Sequence changes in a nanobody designed against a Thermus scotoductus protein

The target is an NAD(P)-binding domain-containing protein from Thermus scotoductus.

Target sequence, possibly a single domain: MLGLIGLGRMGLSMAKRWRARSLPVVGYDPDLEAQARARKEGIRVASSLADLAGQLTSPKTFWLMVPAGAVDSVLEGLAPYLSPEDLVVDGGNSFYRESQRRGEALAQKGVGFVDVGVSGFPG

Starting nanobody, numbered sequentially rather than by an antibody scheme: QVQLVESGGGLVQAEGSLRLSCLVSGDTDGVIVAGWYRQAPGKQREFVARIQNNGLKYYADSVRGRFTISKDNSKKTLYLQMGSLQPEDTAVYYCRLGGLSRYWGQGTQVTVSS

Predicted starting complex, target first:
């Protein structure tokens, strides 16, 4: 079970692709209209970050599809739910220097941070 | 159908060195991180080292400066070079892949004698 945070155009498209590959996903977005659109497309959507974390199997994987400027805010909201061996993946357009900072901060808690960029190959 | 096979463990004296290998086979689509964990008798499994697809490496404080993680993509092999080994490093060492799915190896025993 993967957690997907960010249900905008790219996030929703990714969730649909994962569903088509039979990869279990639960989505979350603070925007209620984004939640409604995702549910209409058949995507399982959590009501909060706490609810999202409660639906994932440990160690947890959180995949972020949010704008680069929102990543720190999302990490702050996730902090209470992160445990050692959890993985946070930034699928957005973060700068390398910011990714290094976030990776070091999370490593102190035993949490992995991985920046995969936008190399969302079409495929 | 991903398989992970660790090798290179064994008995070594304190201050000695070992190199662990993890041969990866199968379809690794969706793998974005690889790493090593260890479990000593009666203890919880703990993080040792991690390498990401972009080349960034992270280490547990207890091994920083003594262990080096690396990979060889052409051989599909993950490595852990362990130097300055101490009895506290005695454990079963596991390799792990993470991403869309996660995979564990069967483990290899490392025993450091005093």
């Amino acid at each position: 079970m993967l957690g997907l945070i960010g249900l905008g155009r790219m996030g929703l498209s990714m969730a649909k692709r994962w569903r088509a590959r039979s990869l279990p996903v639960v989505g979350y977005d603070p925007d209620l209209e984004a939640q409604a659109r995702a549910r209409k497309e058949g995507i399982r959507v959590a009501s909060s970050l706490a609810d999202l974390a409660g639906q994932l199997t440990s160690p947890k994987t959180f995949w972020l599809m949010v704008p680069a400027g929102a990543v720190d805010s999302v990490l702050e909201g996730l902090a209470p739910y992160l445990s050692p061996e959890d993985l946070v993946v930034d699928g957005g357009n973060s700068f390398y220097r910011e990714s290094q900072r976030r990776g070091e901060a999370l490593a102190q808690k035993g949490v992995g941070f991985v920046d995969v960029g936008v190399s969302g190959f079409p495929g | 159908q991903v398989q992970l096979v660790e090798s290179g463990g064994g008995l070594v004296q304190a201050e000695g060195s070992l190199r662990l290998s993890c041969l990866v086979s199968g379809d690794t689509d969706g793998v974005i991180v690889a790493g090593w964990y260890r479990q000593a008798p009666g203890k919880q499994r703990e993080f040792v080292a991690r390498i990401q697809n972009n080349g960034l490496k992270y280490y547990a404080d207890s091994v920083r400066g003594r262990f080096t993680i690396s990979k060889d993509n052409s051989k599909k092999t993950l490595y852990l070079q362990m130097g300055s080994l101490q009895p506290e490093d005695t454990a079963v060492y596991y390799c792990r892949l993470g991403g869309l799915s996660r995979y564990w190896g069967q483990g290899t025993q490392v025993t450091v004698s005093s």

All structures and outcomes reported here come from computation, not experiment.

The first mutant combines Arg50 to Lys and Tyr58 to Phe in the binder's CDR2, and is predicted to weaken binding. The changes keep a positive charge and an aromatic ring but reduce hydrogen-bonding capacity. Neither this mutant nor the starting design can be placed reliably on the target, so contacts offer no explanation. The starting design remains the reference, the best design so far.

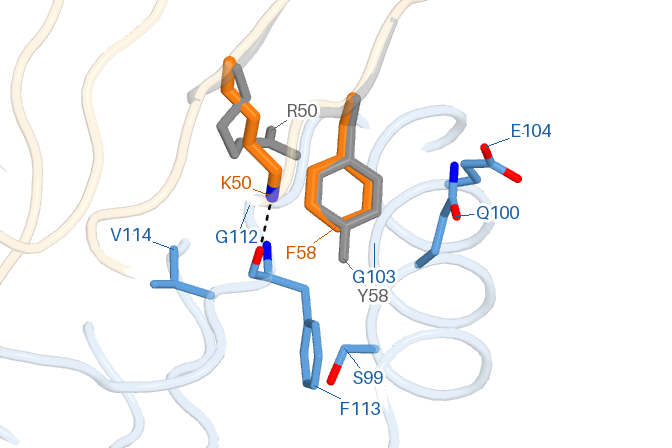
Arg50 to Lys and Tyr58 to Phe near target Gln100, Gly103 and Phe113, with the old binder laid onto the new pose, old side chains gray, new ones orange and target residues blue. Only one of the repeated predictions is pictured each time, with dashes for its possible hydrogen bonds; a bond that most other predictions lack is treated as absent in the text.

With Ile32 to Val in CDR1 and Asn53 to Ile in CDR2, the binder's predicted hold on the target tightens. A defined complex emerges, in which binder Val32 rests against target Trp63, Val114 and Val116, and binder Ile53 against target Val116 and Pro122. Aliphatic side chains plausibly suit this nonpolar patch, although neither change can be credited alone. This mutant becomes the reference.

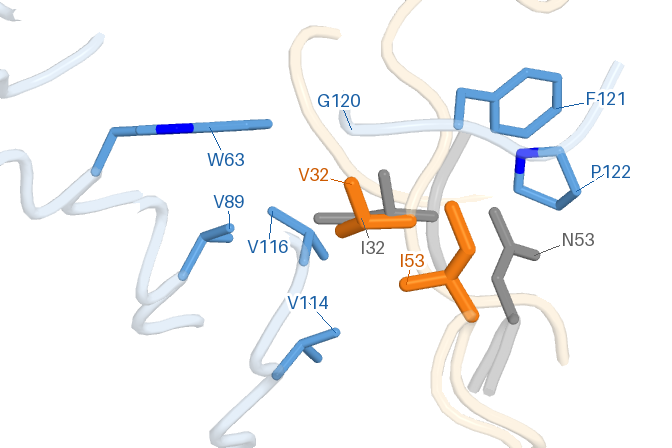
Ile32 to Val and Asn53 to Ile, with target Trp63, Val114, Val116 and Pro122.

The next change is Val31 to Ile in CDR1, and the modelled hold is neither tighter nor looser. The valine only grazes target Gly120 and Pro122, and the isoleucine makes no lasting contact, so the added carbon appears to have little to engage. The reference keeps Val31.

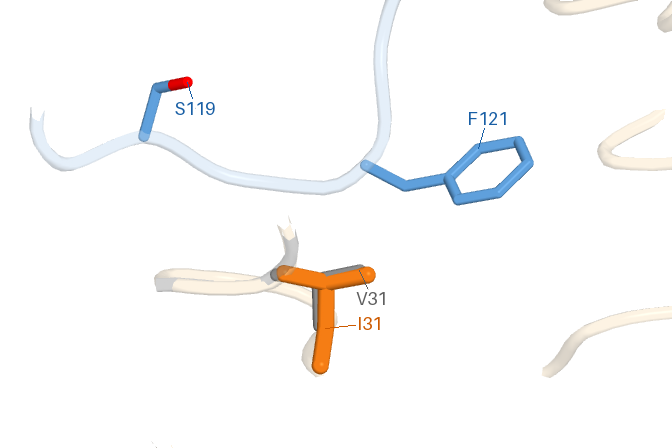
Val31 to Ile, with target Ser119 and Phe121.

What Val32 to Leu and Ile53 to Tyr do together is reduce predicted binding relative to the reference. The previous side chains cover target Trp63, Val114, Val116 and Pro122, whereas the mutant has no dependable placement. Both replacements are larger and lack beta branching, so one or both may fit this patch poorly. Neither is kept.

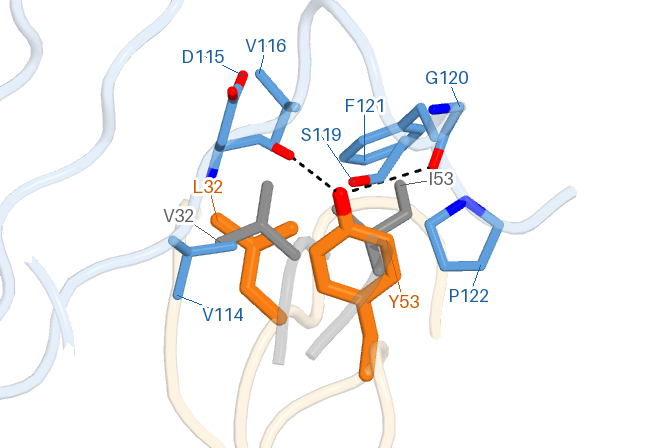
Val32 to Leu and Ile53 to Tyr, with target Val114, Val116 and Pro122.

For Gly99 to Val in CDR3, predicted engagement with the target fades sharply. The glycine lies in light contact with target Leu2, Thr61, Trp63 and Leu87, all strand residues, and with valine the complex is no longer well defined. Although this surface is largely hydrophobic, the loop may lack room for a side chain or need glycine's backbone freedom. The binder keeps Gly99.

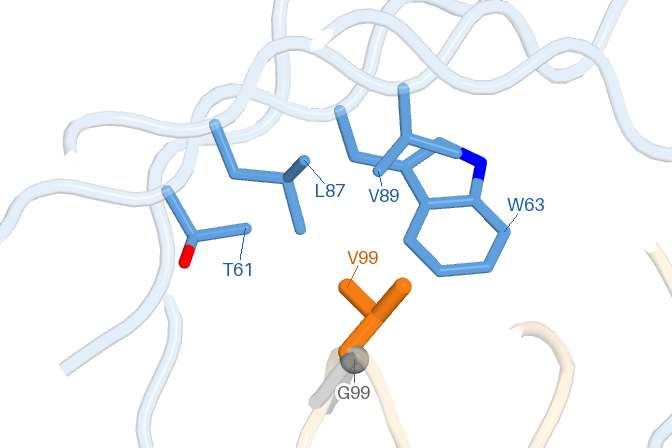
Gly99 to Val, with target Thr61, Trp63, Leu87 and Val89.

Leu56 to Lys in CDR2 and Leu100 to Phe in CDR3 are together predicted to weaken binding greatly. In the reference, binder Leu56 meets target Tyr96, and binder Leu100 sits among target Leu2, Trp18, Leu23 and Trp63. The mutant's position is uncertain. A charge at the first hydrophobic contact, extra bulk at the second, or both could be responsible. The pair is dropped.

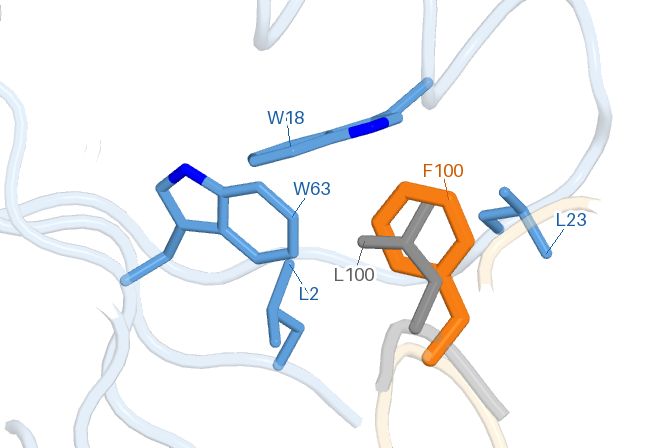
Leu100 to Phe, with target Leu2, Trp18, Leu23 and Trp63.

With Asp29 to Gly in CDR1 and Ile53 to Asn in CDR2, the computed hold loosens greatly. The changes remove the carboxylate that forms a salt bridge with target Arg21 and the aliphatic group that covers target Val116 and Pro122. No reliable complex results, and either loss could contribute. The reference is unchanged.

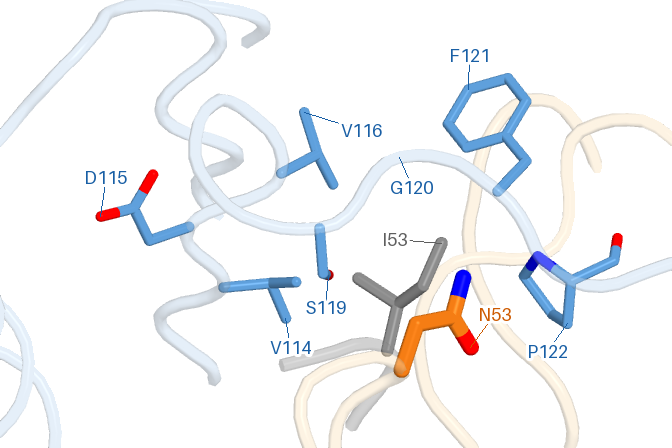
Ile53 to Asn, with target Val116, Phe121 and Pro122.

The next changes are Gly30 to Met in CDR1 and Asn54 to His in CDR2, and the predicted hold is looser. Binder Gly30 brushes target Trp63, and binder Asn54 brushes target Asp115. Larger residues might extend such marginal contacts, but here the binding geometry becomes uncertain, leaving the cause unresolved. Neither change is carried forward.

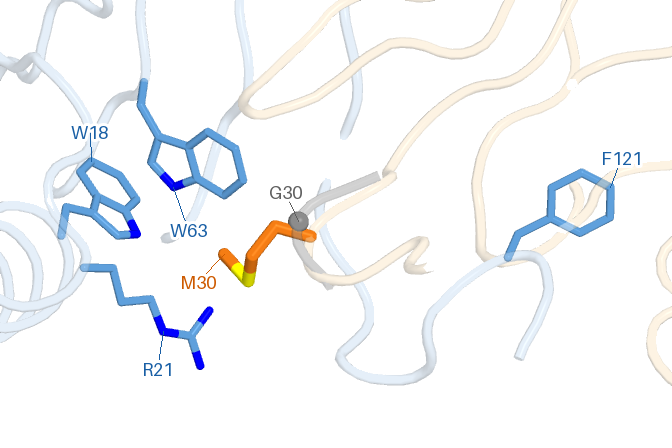
Gly30 to Met, with target Trp18, Arg21, Trp63 and Phe121.

The effect of Leu56 to Phe in CDR2 with Arg96 to Tyr in CDR3 is to improve predicted binding. Where the leucine contacts only target Tyr96, the phenylalanine also reaches target Ser99 and Gln100, suggesting that a broad ring covers this helical surface better. Binder residue 96 has no persistent target contact in either form, but an indirect contribution cannot be excluded. Both changes enter the reference.

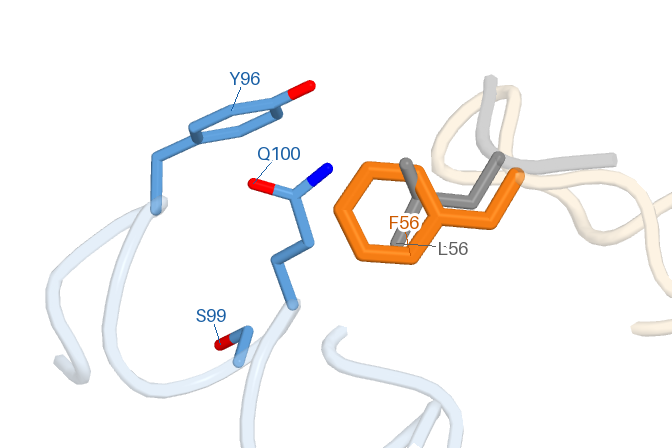
Leu56 to Phe, with target Tyr96, Ser99 and Gln100.

For Asn54 to Asp in CDR2, modelled engagement intensifies markedly. The asparagine only skims target Val114 and Asp115, whereas the aspartate settles against both and forms a hydrogen bond to the backbone of target Asp115. The two side chains are nearly the same size, so the gain plausibly reflects the carboxylate's strength as a hydrogen-bond acceptor, even beside an acidic target residue. This mutant becomes the reference.

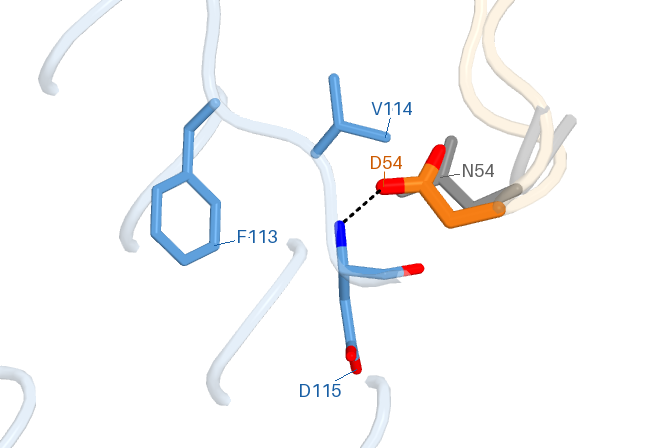
Asn54 to Asp, with target Phe113, Val114 and Asp115.

Asp29 to Ser in CDR1 and Gly98 to Lys in CDR3 are together expected to weaken binding severely. The serine loses the salt bridge to target Arg21 and retains only slight contact with it and target Pro122. The lysine lies more firmly against target Leu87, and binder Val32 gains contact with target Trp63, but binder Arg102 loses its hydrogen bonds to target Thr61 and the Lys60 backbone. The polar losses appear to outweigh the added packing, and the reference stands.

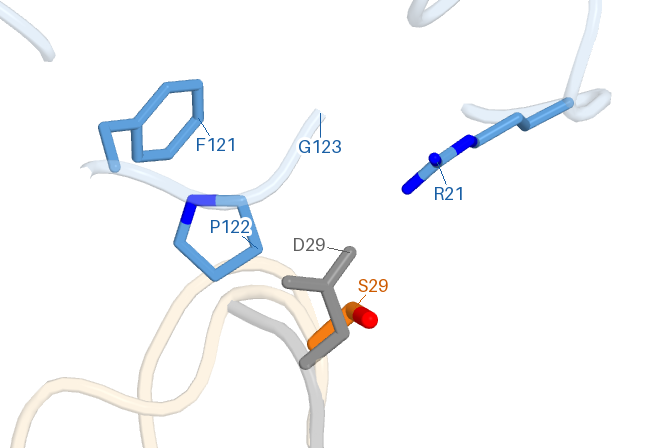
Asp29 to Ser, with target Arg21, Phe121 and Pro122.

With Val33 to Ile in CDR1, the predicted hold is essentially unchanged. Glancing contacts with target Leu87 and Val114 give way to closer contact with Leu87 alone, apparently an even exchange. The reference keeps Val33.

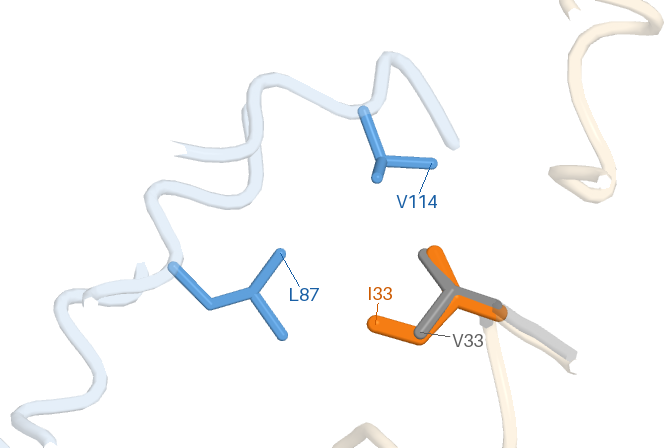
Val33 to Ile, with target Leu87 and Val114.

The next changes are Arg50 to Leu and Asp54 to Tyr, both in CDR2, and the computed hold is much looser. Of the arginine's light contacts with target Ala107, Val111, Gly112 and Phe113, the leucine retains only Gly112. The tyrosine leaves target Val114 and Asp115 to lie against target Ser119 and hydrogen-bond to its backbone. Elsewhere, binder Val32, Val33 and Phe47 gain contacts, while binder Phe56 and Tyr58 part from target Ser99 and Ala107, respectively. This suggests a shift to a less favorable arrangement, and both changes are discarded.

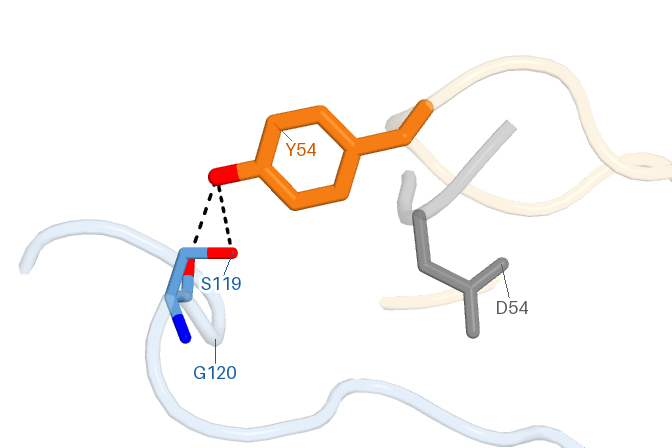
Asp54 to Tyr, with target Ser119 and Gly120 and the old binder laid onto the new pose.

What Val31 to Ile and Gly98 to Lys do together is reduce predicted binding. Binder residue 31 has no stable target contact before or after. The lysine preserves the glycine's faint contact with target Leu87 and adds an equally faint one with target Glu85. These small differences do not explain the decline. The reference is retained.

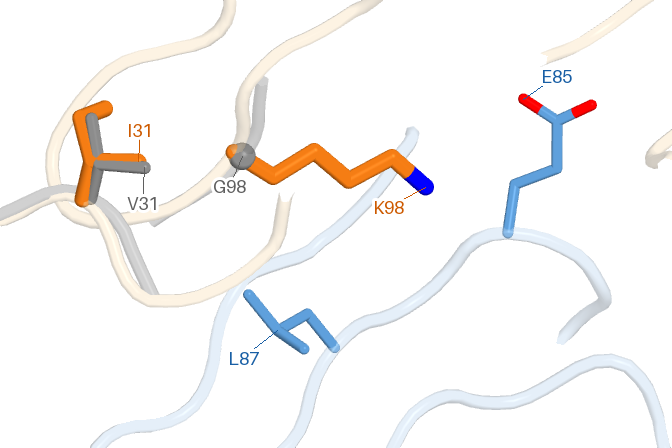
Val31 to Ile and Gly98 to Lys, with target Glu85 and Leu87.

For Gly98 to Lys alone, predicted engagement fades. The lysine trades light contact with target Leu87 for a salt bridge to target Glu85, which also gains a hydrogen bond from binder Tyr37. These interactions may not repay the cost of desolvating charges or replacing a flexible loop glycine. The decline is smaller than when Asp29 to Ser accompanies this change, which suggests that binder Asp29 contributes in its own right. The binder keeps Gly98.

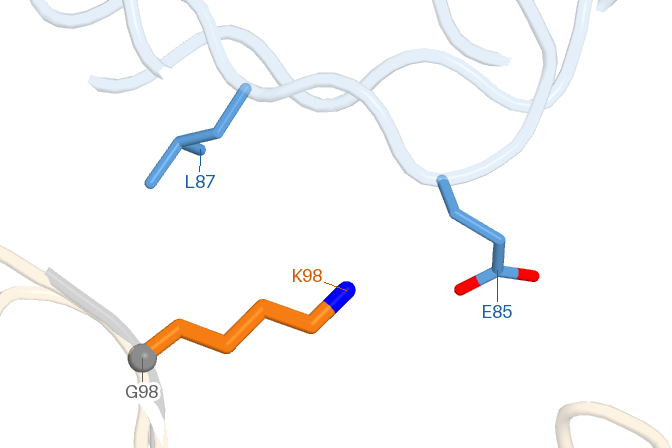
Gly98 to Lys, with target Glu85 and Leu87.

Lys57 to Ile in CDR2 is predicted to leave binding much as it is. Neither side chain makes sustained contact with the target, although binder Phe56 and Tyr58 on either side do. The position probably points away from the interface, and the change is not adopted.

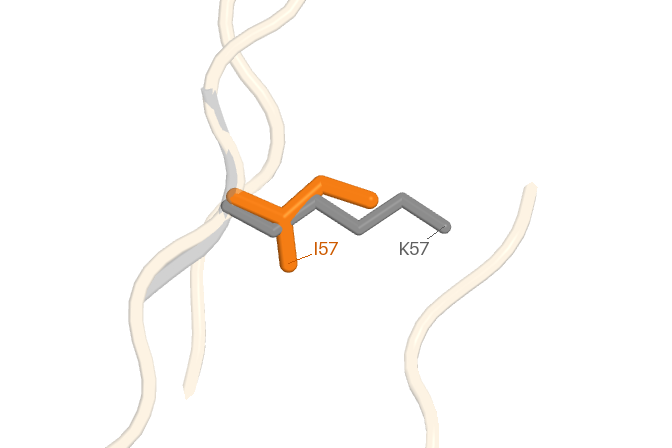
Lys57 to Ile, with no target residue near enough to be drawn.

With Gln52 to Met in CDR2 and Leu100 to Phe in CDR3, the modelled hold loosens greatly. The methionine keeps contact with target Val114 and adds target Gly112, but loses the glutamine's hydrogen bond to the backbone of target Phe113. The phenylalanine extends the leucine's contacts with target Trp18 and Trp63 to target Leu2 and Leu23. Binder Val33 also gains contact with target Leu87, and binder Tyr37 and Arg50 gain polar interactions with target Glu85. The lost hydrogen bond, crowding by the ring, or both may outweigh these additions. Neither change is kept.

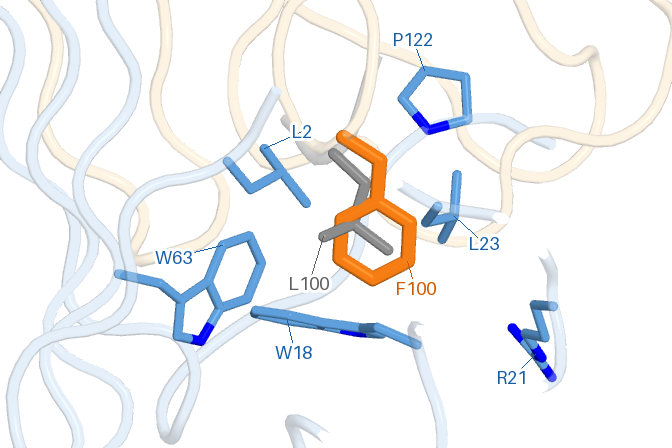
Leu100 to Phe, with target Leu2, Trp18, Leu23 and Trp63.

The next changes are Asp54 to Asn and Gly99 to Asn, and the predicted hold is much looser. The mutant gives up the carboxylate that bonds to the target Asp115 backbone and the glycine beside target Thr61 and Trp63, and cannot be positioned reliably. An earlier reference with Asn54 differs from it only at binder position 99 and forms a defined complex, so the lost placement points again to a need for glycine there. The reference stands.

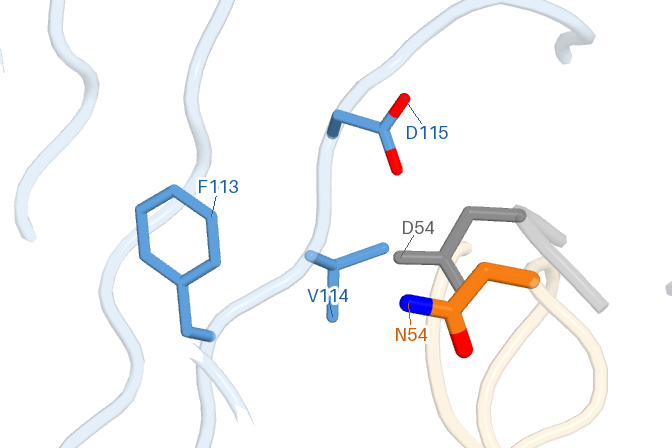
Asp54 to Asn, with target Phe113, Val114 and Asp115.

The best design overall carries Ile32 to Val, Asn53 to Ile, Asn54 to Asp, Leu56 to Phe and Arg96 to Tyr. It has a confidently modelled interface and is predicted to bind far better than the starting nanobody.

Final sequence: QVQLVESGGGLVQAEGSLRLSCLVSGDTDGVVVAGWYRQAPGKQREFVARIQIDGFKYYADSVRGRFTISKDNSKKTLYLQMGSLQPEDTAVYYCYLGGLSRYWGQGTQVTVSS

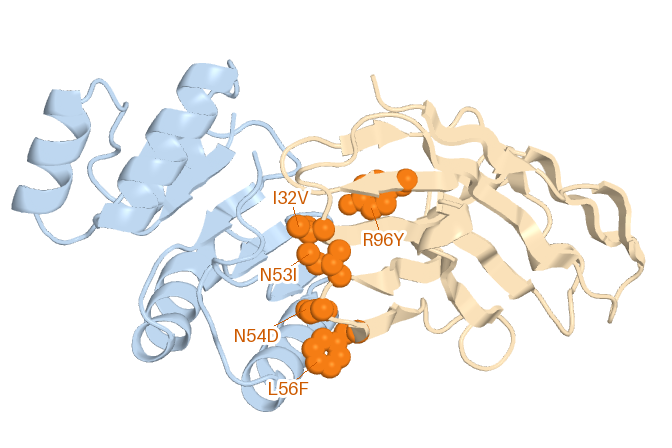
The whole final complex, with the target pale blue, the binder pale orange and the side chains that differ from the start as orange spheres.

Against this target, the predictions favor closely fitted nonpolar side chains combined with hydrogen bonds to the target backbone. The binder's beta-branched Val32 and Ile53 suit the patch at target Val114 and Val116. Beside them, binder Gln52 and Asp54 bond to the strand backbone at target Phe113 and Asp115, and the short, acidic Asp54 provides the clearest gain from a single change. The binder's aromatic Phe56 and Tyr58 cover the helical target residues Ser99, Gln100, Gly103 and Ala107, while its aliphatic Leu100 meets target Trp18 and Trp63.

Charged residues complete the favored interface, with binder Asp29 paired to target Arg21. Binder framework residues Tyr37 and Arg45 engage target Glu85, the latter through a salt bridge, and binder Arg102 rests on target Pro59 while hydrogen-bonding to target Thr61 and the backbone of Lys60 and Glu85. No mutant tests these last three binder positions.

The predictions disfavor replacing binder Gly99, placing lysine at 98, or removing the carboxylate at 29 or 54. Larger residues at binder positions 30, 32, 53, 54 and 100, lysine at 56, methionine at 52 and replacements of Arg50 or Tyr58 also warrant caution, although that evidence comes only from paired changes. Isoleucine at 31, 33 or 57 makes little difference. Added contacts alone do not ensure better predicted binding, particularly when existing hydrogen bonds or salt bridges are lost in exchange.